The target was a DUF5629 domain-containing protein.

Target sequence: MNFMTTIPTTLLAALEATTMLEIDGLHAWDFSLGEELNVECMDGRERKVWRFTTAQIDAATFDESLQSWVINDGNADHRIICCLDAFTPSDEDDSAQD

Starting nanobody, numbered sequentially along the chain: QVQLVESGGGSVQAGGSLRLSCAASGSISSINAMAWFRQAPGKGREGVAVIGSSTYYADAVKGRFTISQDNAKNTLYLQMNSLKPEDTAMYYCAAQVRTYYGSSRRYFKNTFYWGQGTQVTVSS

Backbone model:
């Protein structure tokens, strides 16, 4: 069963579907979407925080070569991977067995 | 509020297996996803496996570890096979509760709950 068949067409849709994301190489699942996207994680002992407006989310583009979203916070580009696994009708037979 | 209690940790020789368990209580119907994280001495806490609508594994454990839940989602498991000394760490159970708000239900906040951890030690 091929479960990784589509990438959501917008970053907003991907954020609604993902339980964890990777931002600038760091894994974060402490994130929220309101008037802004707020992402937090710990990098060792340092708390990292990112904030993006809805307009910035809407402007994000998917980089096919790196399989990641590029979003600009007004100062710099950031790379986001939405850590979606394949959606499968049967959960234990999935690619986790690879 | 969600409370998480890990068990099943211990010492094992390289190549061995262990099964971790995490008992969830409280508002468990609100849980969106569960995960195992680990932290080795002097290192940051890293994700090991996540289970939600599907599963995700860190590259270092792929093919060796299996995350699963019971039908009622009261208990999270991590089956760890082919253990290596580098798997030595404190293993933490985590739960992500997602709350939607706003009229369109597009807005959400994630809240996280953590267990106290269970030690896994793999000797060579």
């Amino acid at each position: 069963m091929n479960f990784m068949t589509t990438i959501p067409t917008t970053l907003l849709a991907a954020l609604e579907a993902t339980t964890m994301l990777e931002i600038d190489g760091l894994h974060a699942w402490d994130f929220s979407l309101g008037e802004e996207l707020n992402v937090e994680c710990m990098d060792g002992r340092e708390r990292k925080v990112w904030r993006f407006t809805t307009a910035q989310i809407d402007a994000a583009t998917f980089d096919e070569s790196l399989q990641s979203w590029v979003i600009n916070d007004g100062n710099a580009d950031h790379r986001i991977i939405c850590c979606l696994d394949a959606f499968t009708p049967s959960d234990e037979d999935d690619s986790a067995q690879d | 509020q969600v409370q998480l209690v890990e068990s099943g940790g211990g010492s094992v020789q390289a190549g061995g297996s262990l099964r971790l368990s995490c008992a969830a209580s409280g508002s468990i119907s609100s849980i969106n996803a569960m995960a195992w994280f680990r932290q080795a001495p002097g290192k940051g806490r890293e994700g090991v496996a996540v289970i939600g609508s599907s599963t995700y594994y860190a590259d270092a454990v792929k093919g060796r570890f299996t995350i699963s839940q019971d039908n009622a989602k009261n208990t999270l498991y991590l089956q760890m096979n082919s253990l290596k000394p580098e798997d030595t760490a404190m293993y933490y159970c985590a739960a992500q509760v997602r709350t939607y708000y706003g009229s369109s239900r597009r807005y959400f906040k994630n809240t996280f709950y953590w267990g106290q951890g269970t030690q896994v030690t793999v000797s060579s």

All structures and binding outcomes were computed predictions, not measurements.

## Mutant 1

N110L and F112Y altered the binder's CDR3, where N110 hydrogen-bonded to the backbone of target F31, and F112 lay against target W29 and D30. The mutant looked like a worse predicted binder than its parent, the starting design. It had no reliable pose, so neither substitution could be singled out.

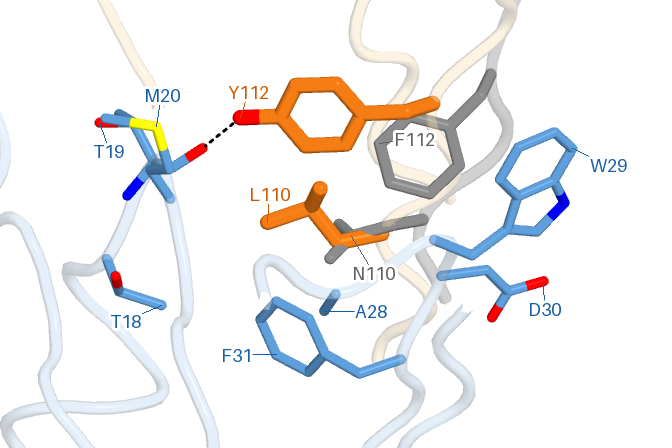
N110L and F112Y near target W29, D30 and F31, with old side chains gray, new ones orange and target residues blue. Dashes in these pictures mark polar contacts in a single prediction; only those that persist from model to model count as bonds in the text.

## Mutant 2

S53A changed a CDR2 serine without steady target contact. F108G removed a CDR3 ring that contacted target L15, E16 and F31 through L33. Together they made for a worse predicted binder. Its placement was uncertain, but glycine probably left a largely hydrophobic patch uncovered.

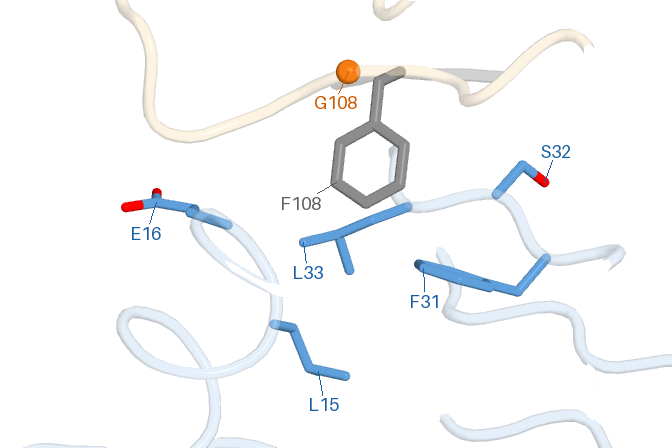
F108G near target L15, E16, F31 and L33.

## Mutant 3

Q96F and N110Y replaced CDR3 amides that hydrogen-bonded to the target backbone, Q96 at T19 and W29, and N110 at F31. Modelled binding dropped. No dependable pose emerged, although phenylalanine could not have supplied the side-chain hydrogen bonds of Q96.

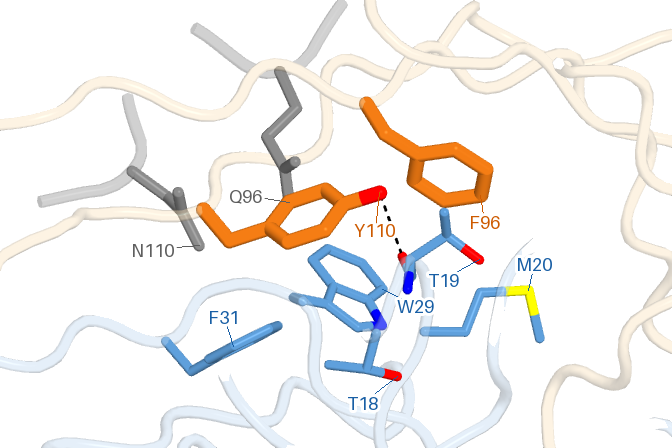
Q96F and N110Y near target T19, W29 and F31.

## Mutant 4

R98Y replaced a CDR3 arginine bonded to the backbone of target E16 and T18, while N110R changed the neighbor of target F31. The mutant looked like a far worse predicted binder than the parent. Its pose was unresolved; tyrosine may have been a poor substitute for arginine's spread of hydrogen-bond donors.

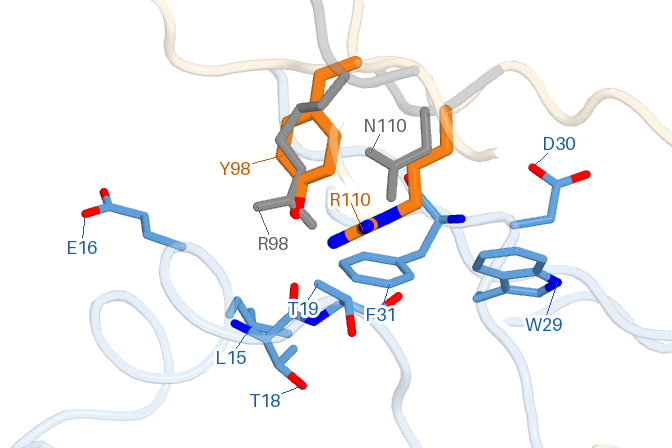
R98Y and N110R, overlaid on the parent's pose, near target E16, T18 and F31.

## Mutant 5

T55I changed a CDR2 residue that grazed target D85, and N110E put an acid in place of the amide bonded to target F31. The pair made for a worse predicted binder. The model gave no firm placement, though a negative charge near target D30 may have been unfavorable.

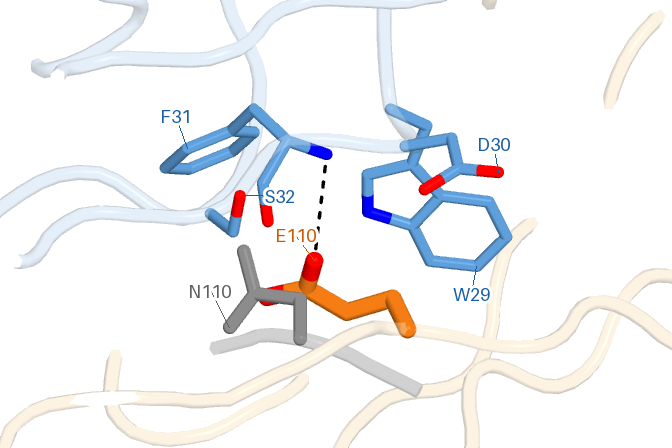
N110E near target W29, D30 and F31.

## Mutant 6

A33E changed a CDR1 alanine resting against target T19, and S54T a CDR2 serine that skimmed target D85. Modelled binding held about steady, and the parent was retained. In a shifted pose, binder E33 hydrogen-bonded to target T19, while binder T54 had no lasting contact. Gains and losses across the interface may have cancelled.

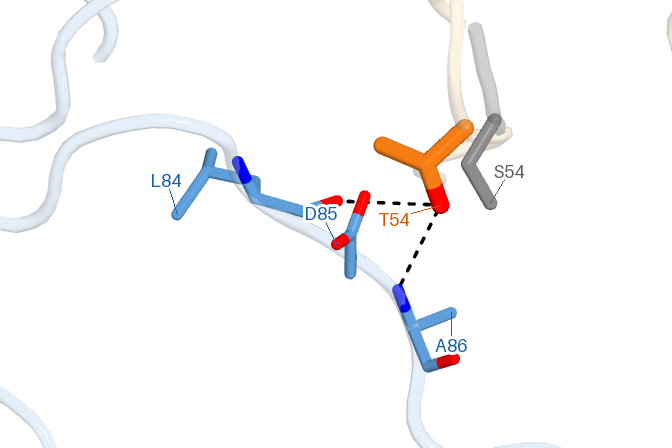
S54T near target L84, D85 and A86, with the parent overlaid on the new pose.

## Mutant 7

Y56L removed a CDR2 tyrosine that contacted target M20, C83 and D85 and hydrogen-bonded to target H27. N110D exchanged the amide beside target F31 for an acid. The mutant looked like a worse predicted binder. No trustworthy pose was found, but both substitutions removed side-chain hydrogen-bond donors, a possible cause.

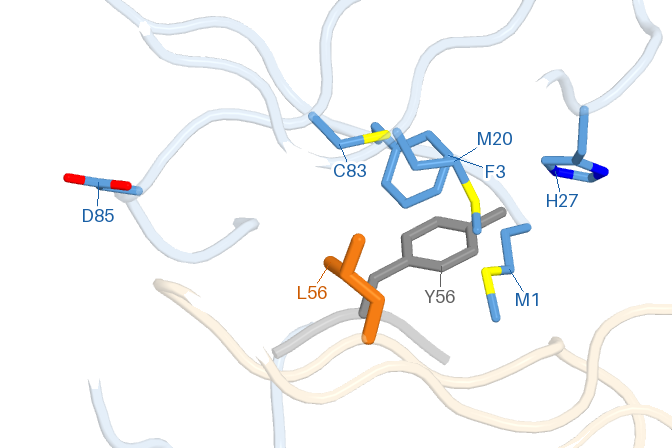
Y56L near target M20, H27, C83 and D85.

## Mutant 8

Y107T shortened a CDR3 residue lying against target L33 and G34, and N110L again replaced the amide at target F31. These made for a worse predicted binder, with no settled pose. Both leucine-110 mutants had now fallen behind, though each carried another substitution.

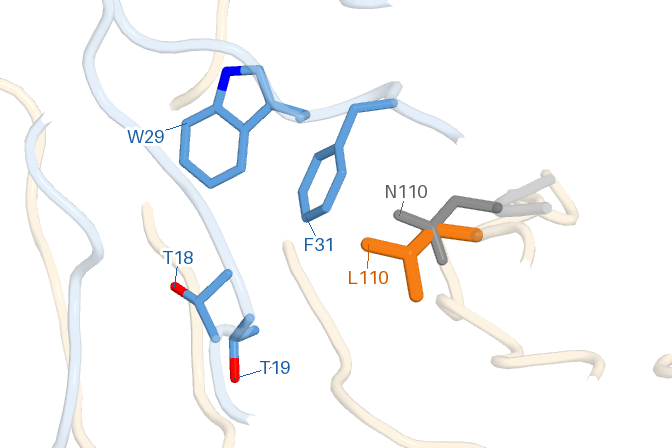
N110L near target T19, W29 and F31.

## Mutant 9

N32Q lengthened a CDR1 residue that brushed target T19, and N110F replaced the asparagine hydrogen-bonded to target F31. Modelled binding rose, and this mutant became the parent.

The pose shifted. Binder Q32 remained peripheral, whereas F110 lost the hydrogen bonds and nestled against target T19 and F31. Binder Y101 gained a bond to the backbone of target L33. Aromatic packing may have outweighed the lost bonds; the similar N110Y had fared worse, but it added a hydroxyl and came with Q96F.

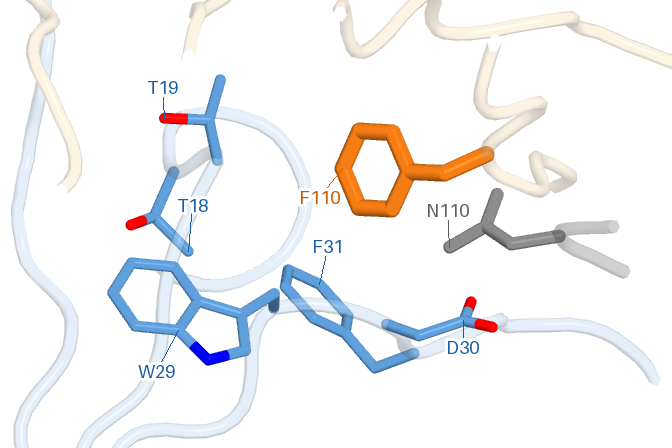
N110F near target T19, W29 and F31.

## Mutant 10

S53N and Y56G altered CDR2, where S53 now hydrogen-bonded to target D85 and Y56 lay against target M20, H27 and C83. The mutant looked like a far worse predicted binder than the parent. It could not be placed reliably, but the decline echoed the earlier loss of this ring in Y56L.

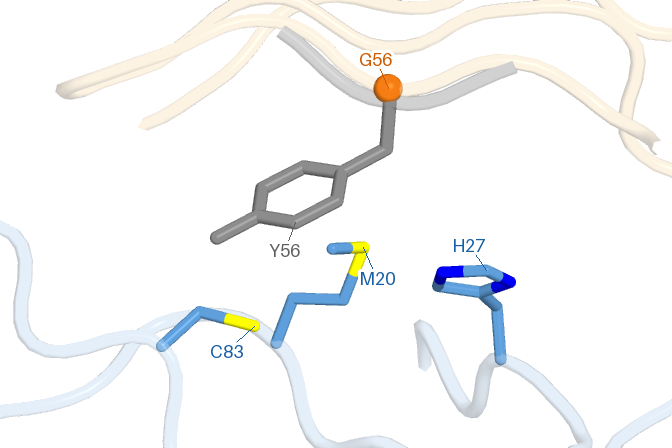
Y56G, overlaid on the parent's pose, near target M20, H27 and C83.

## Mutant 11

I51A trimmed a CDR2 residue with no persistent target contact, and Y107L replaced the tyrosine against target G34. They made for a worse predicted binder. The pose moved, yet binder L107 still met target G34, and the contacts did not explain the decline.

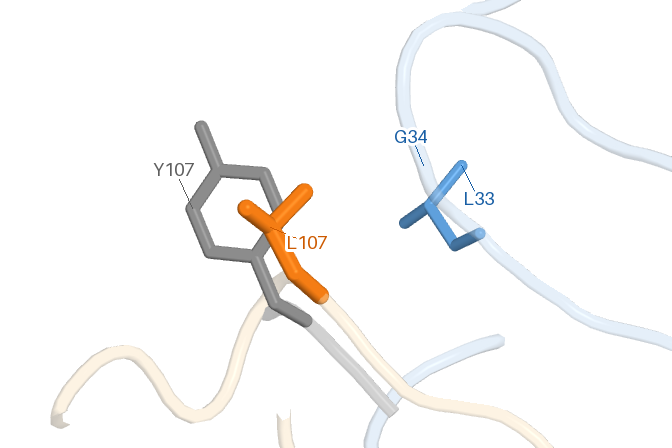
Y107L near target L33 and G34.

## Mutant 12

Q32N restored the original residue where glutamine had grazed target T19. Q96K replaced the glutamine bonded to the backbone of target T19 and W29. Modelled binding rose, and the mutant became the parent, retaining F110.

Binder K96 kept those bonds and also lay against target W29. Unlike phenylalanine, lysine probably suited the site by combining a donor tip with a nonpolar stem. Binder N32 and S53 also formed backbone bonds with target F87 and D85, respectively, so the gain could not be assigned to lysine alone.

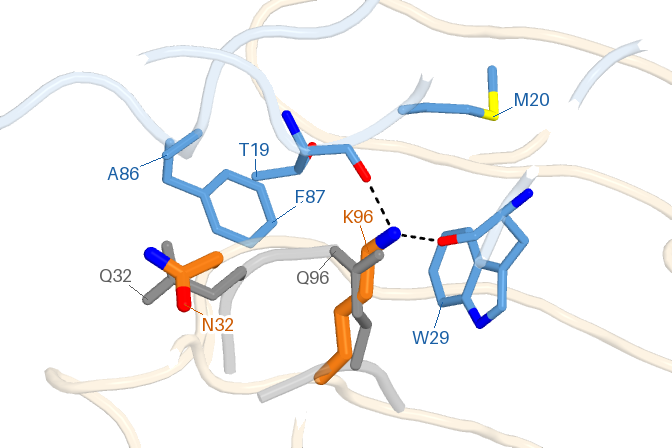
Q96K and Q32N near target T19, W29, A86 and F87.

## Mutant 13

A33G removed a methyl group now touching target W29. R106S shortened a CDR3 arginine that contacted target L12 and L33 and hydrogen-bonded to target G34 and T54. The mutant looked like a worse predicted binder. In a shifted pose, binder G33 scarcely reached target W29, and S106 bonded only to target E16. Serine was probably too short to span the arginine's site.

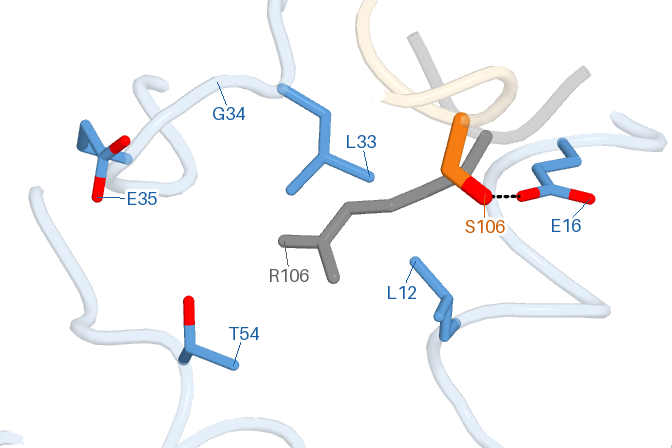
R106S near target L12, E16, L33, G34 and T54.

## Mutant 14

R98K changed the arginine bonded to the backbone of target E16 and T18, and F108L the ring against target L15, E16, F31 and L33. The pair made for a far worse predicted binder, without a credible pose. Charge and hydrophobicity were preserved, suggesting that the guanidinium group, the aromatic ring or both mattered.

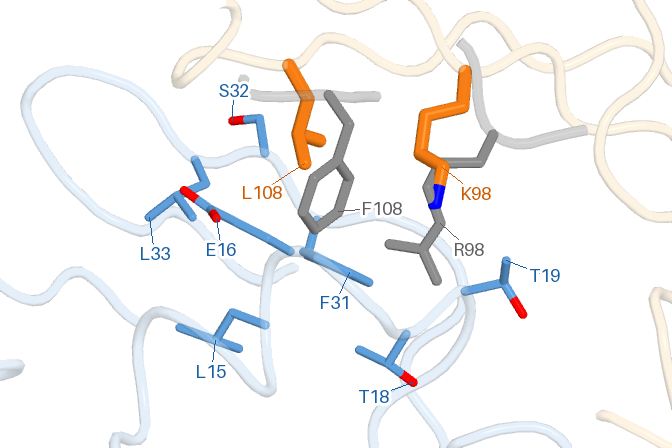
R98K and F108L near target L15, E16, T18, F31 and L33.

## Mutant 15

T55P changed a residue in marginal contact with target L84. F108Y added a hydroxyl to the ring beside target L15, E16, F31 and L33. Modelled binding rose, and the mutant became the parent.

Binder Y108 kept most of the packing and the backbone pairing with target L33, and added a hydrogen bond to the backbone of target L15. Unlike glycine or leucine, it preserved the ring, plausibly while satisfying a nearby carbonyl. Binder P55 made no steady contact but may have helped by stiffening CDR2.

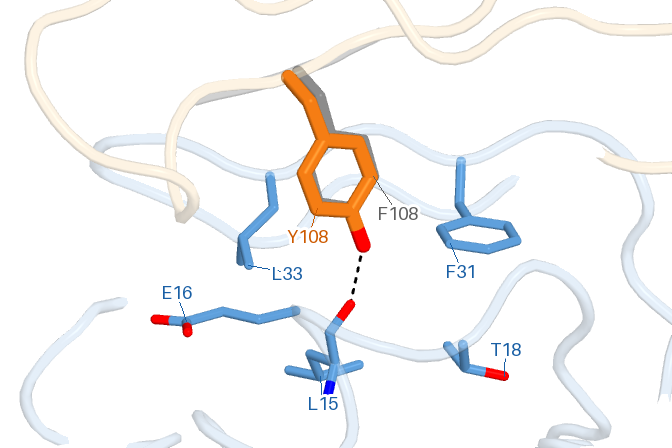
F108Y near target L15, F31 and L33.

## Mutant 16

A33L enlarged the alanine against target W29. R106H replaced the arginine that reached target L12, E16, L33, G34 and T54. The mutant looked like a far worse predicted binder, and the parent was retained.

The leucine met target T19, W29 and L84, but the histidine only skimmed target E16 and L33. The pose shifted, and binder I31, M34 and I51 lost contact with target F87. Histidine probably lacked the necessary reach, and leucine's bulk may have displaced the binder.

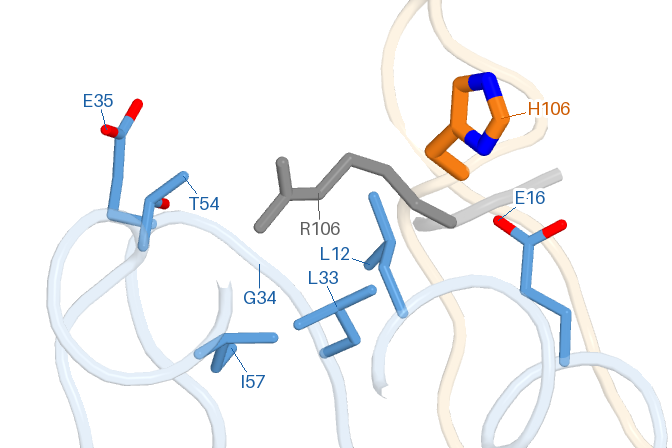
R106H near target L12, E16, L33, G34 and T54.

## Final design and target preferences

Mutant 15 was the best design, carrying T55P, Q96K, F108Y and N110F. It had a confidently modelled interface and was predicted to bind far better than the starting nanobody.

Final sequence: QVQLVESGGGSVQAGGSLRLSCAASGSISSINAMAWFRQAPGKGREGVAVIGSSPYYADAVKGRFTISQDNAKNTLYLQMNSLKPEDTAMYYCAAKVRTYYGSSRRYYKFTFYWGQGTQVTVSS

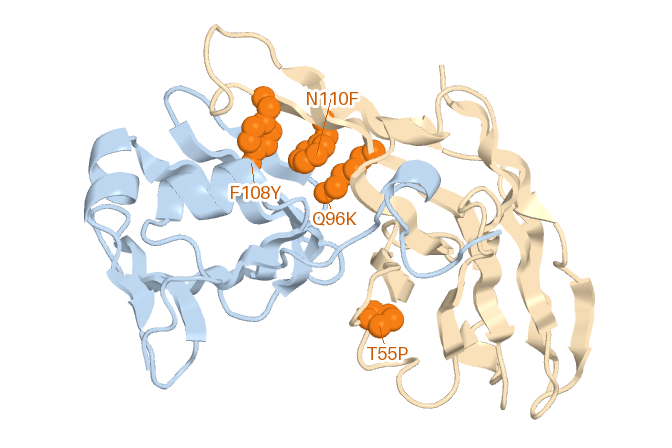
The final complex, with the target pale blue, the binder pale orange and side chains that differ from the start as orange spheres.

Because substitutions came in pairs, individual preferences remained inferences. The predictions favored aromatic CDR3 residues along target W29 to L33: tyrosine at binder position 108, combining packing with a bond to the target backbone, and phenylalanine at 110 and 112. They also favored long hydrogen-bond donors directed at the target backbone: lysine at 96, and arginine at 98 and 106. Outside CDR3, the favored design kept Y56 against target H27, S53 bonded to target D85, a small A33 beside target W29, and I31, M34 and I51 around target F87.

The predictions argued against removing the rings at binder positions 56, 107 or 108, replacing either arginine, or placing leucine or a charged residue at 110.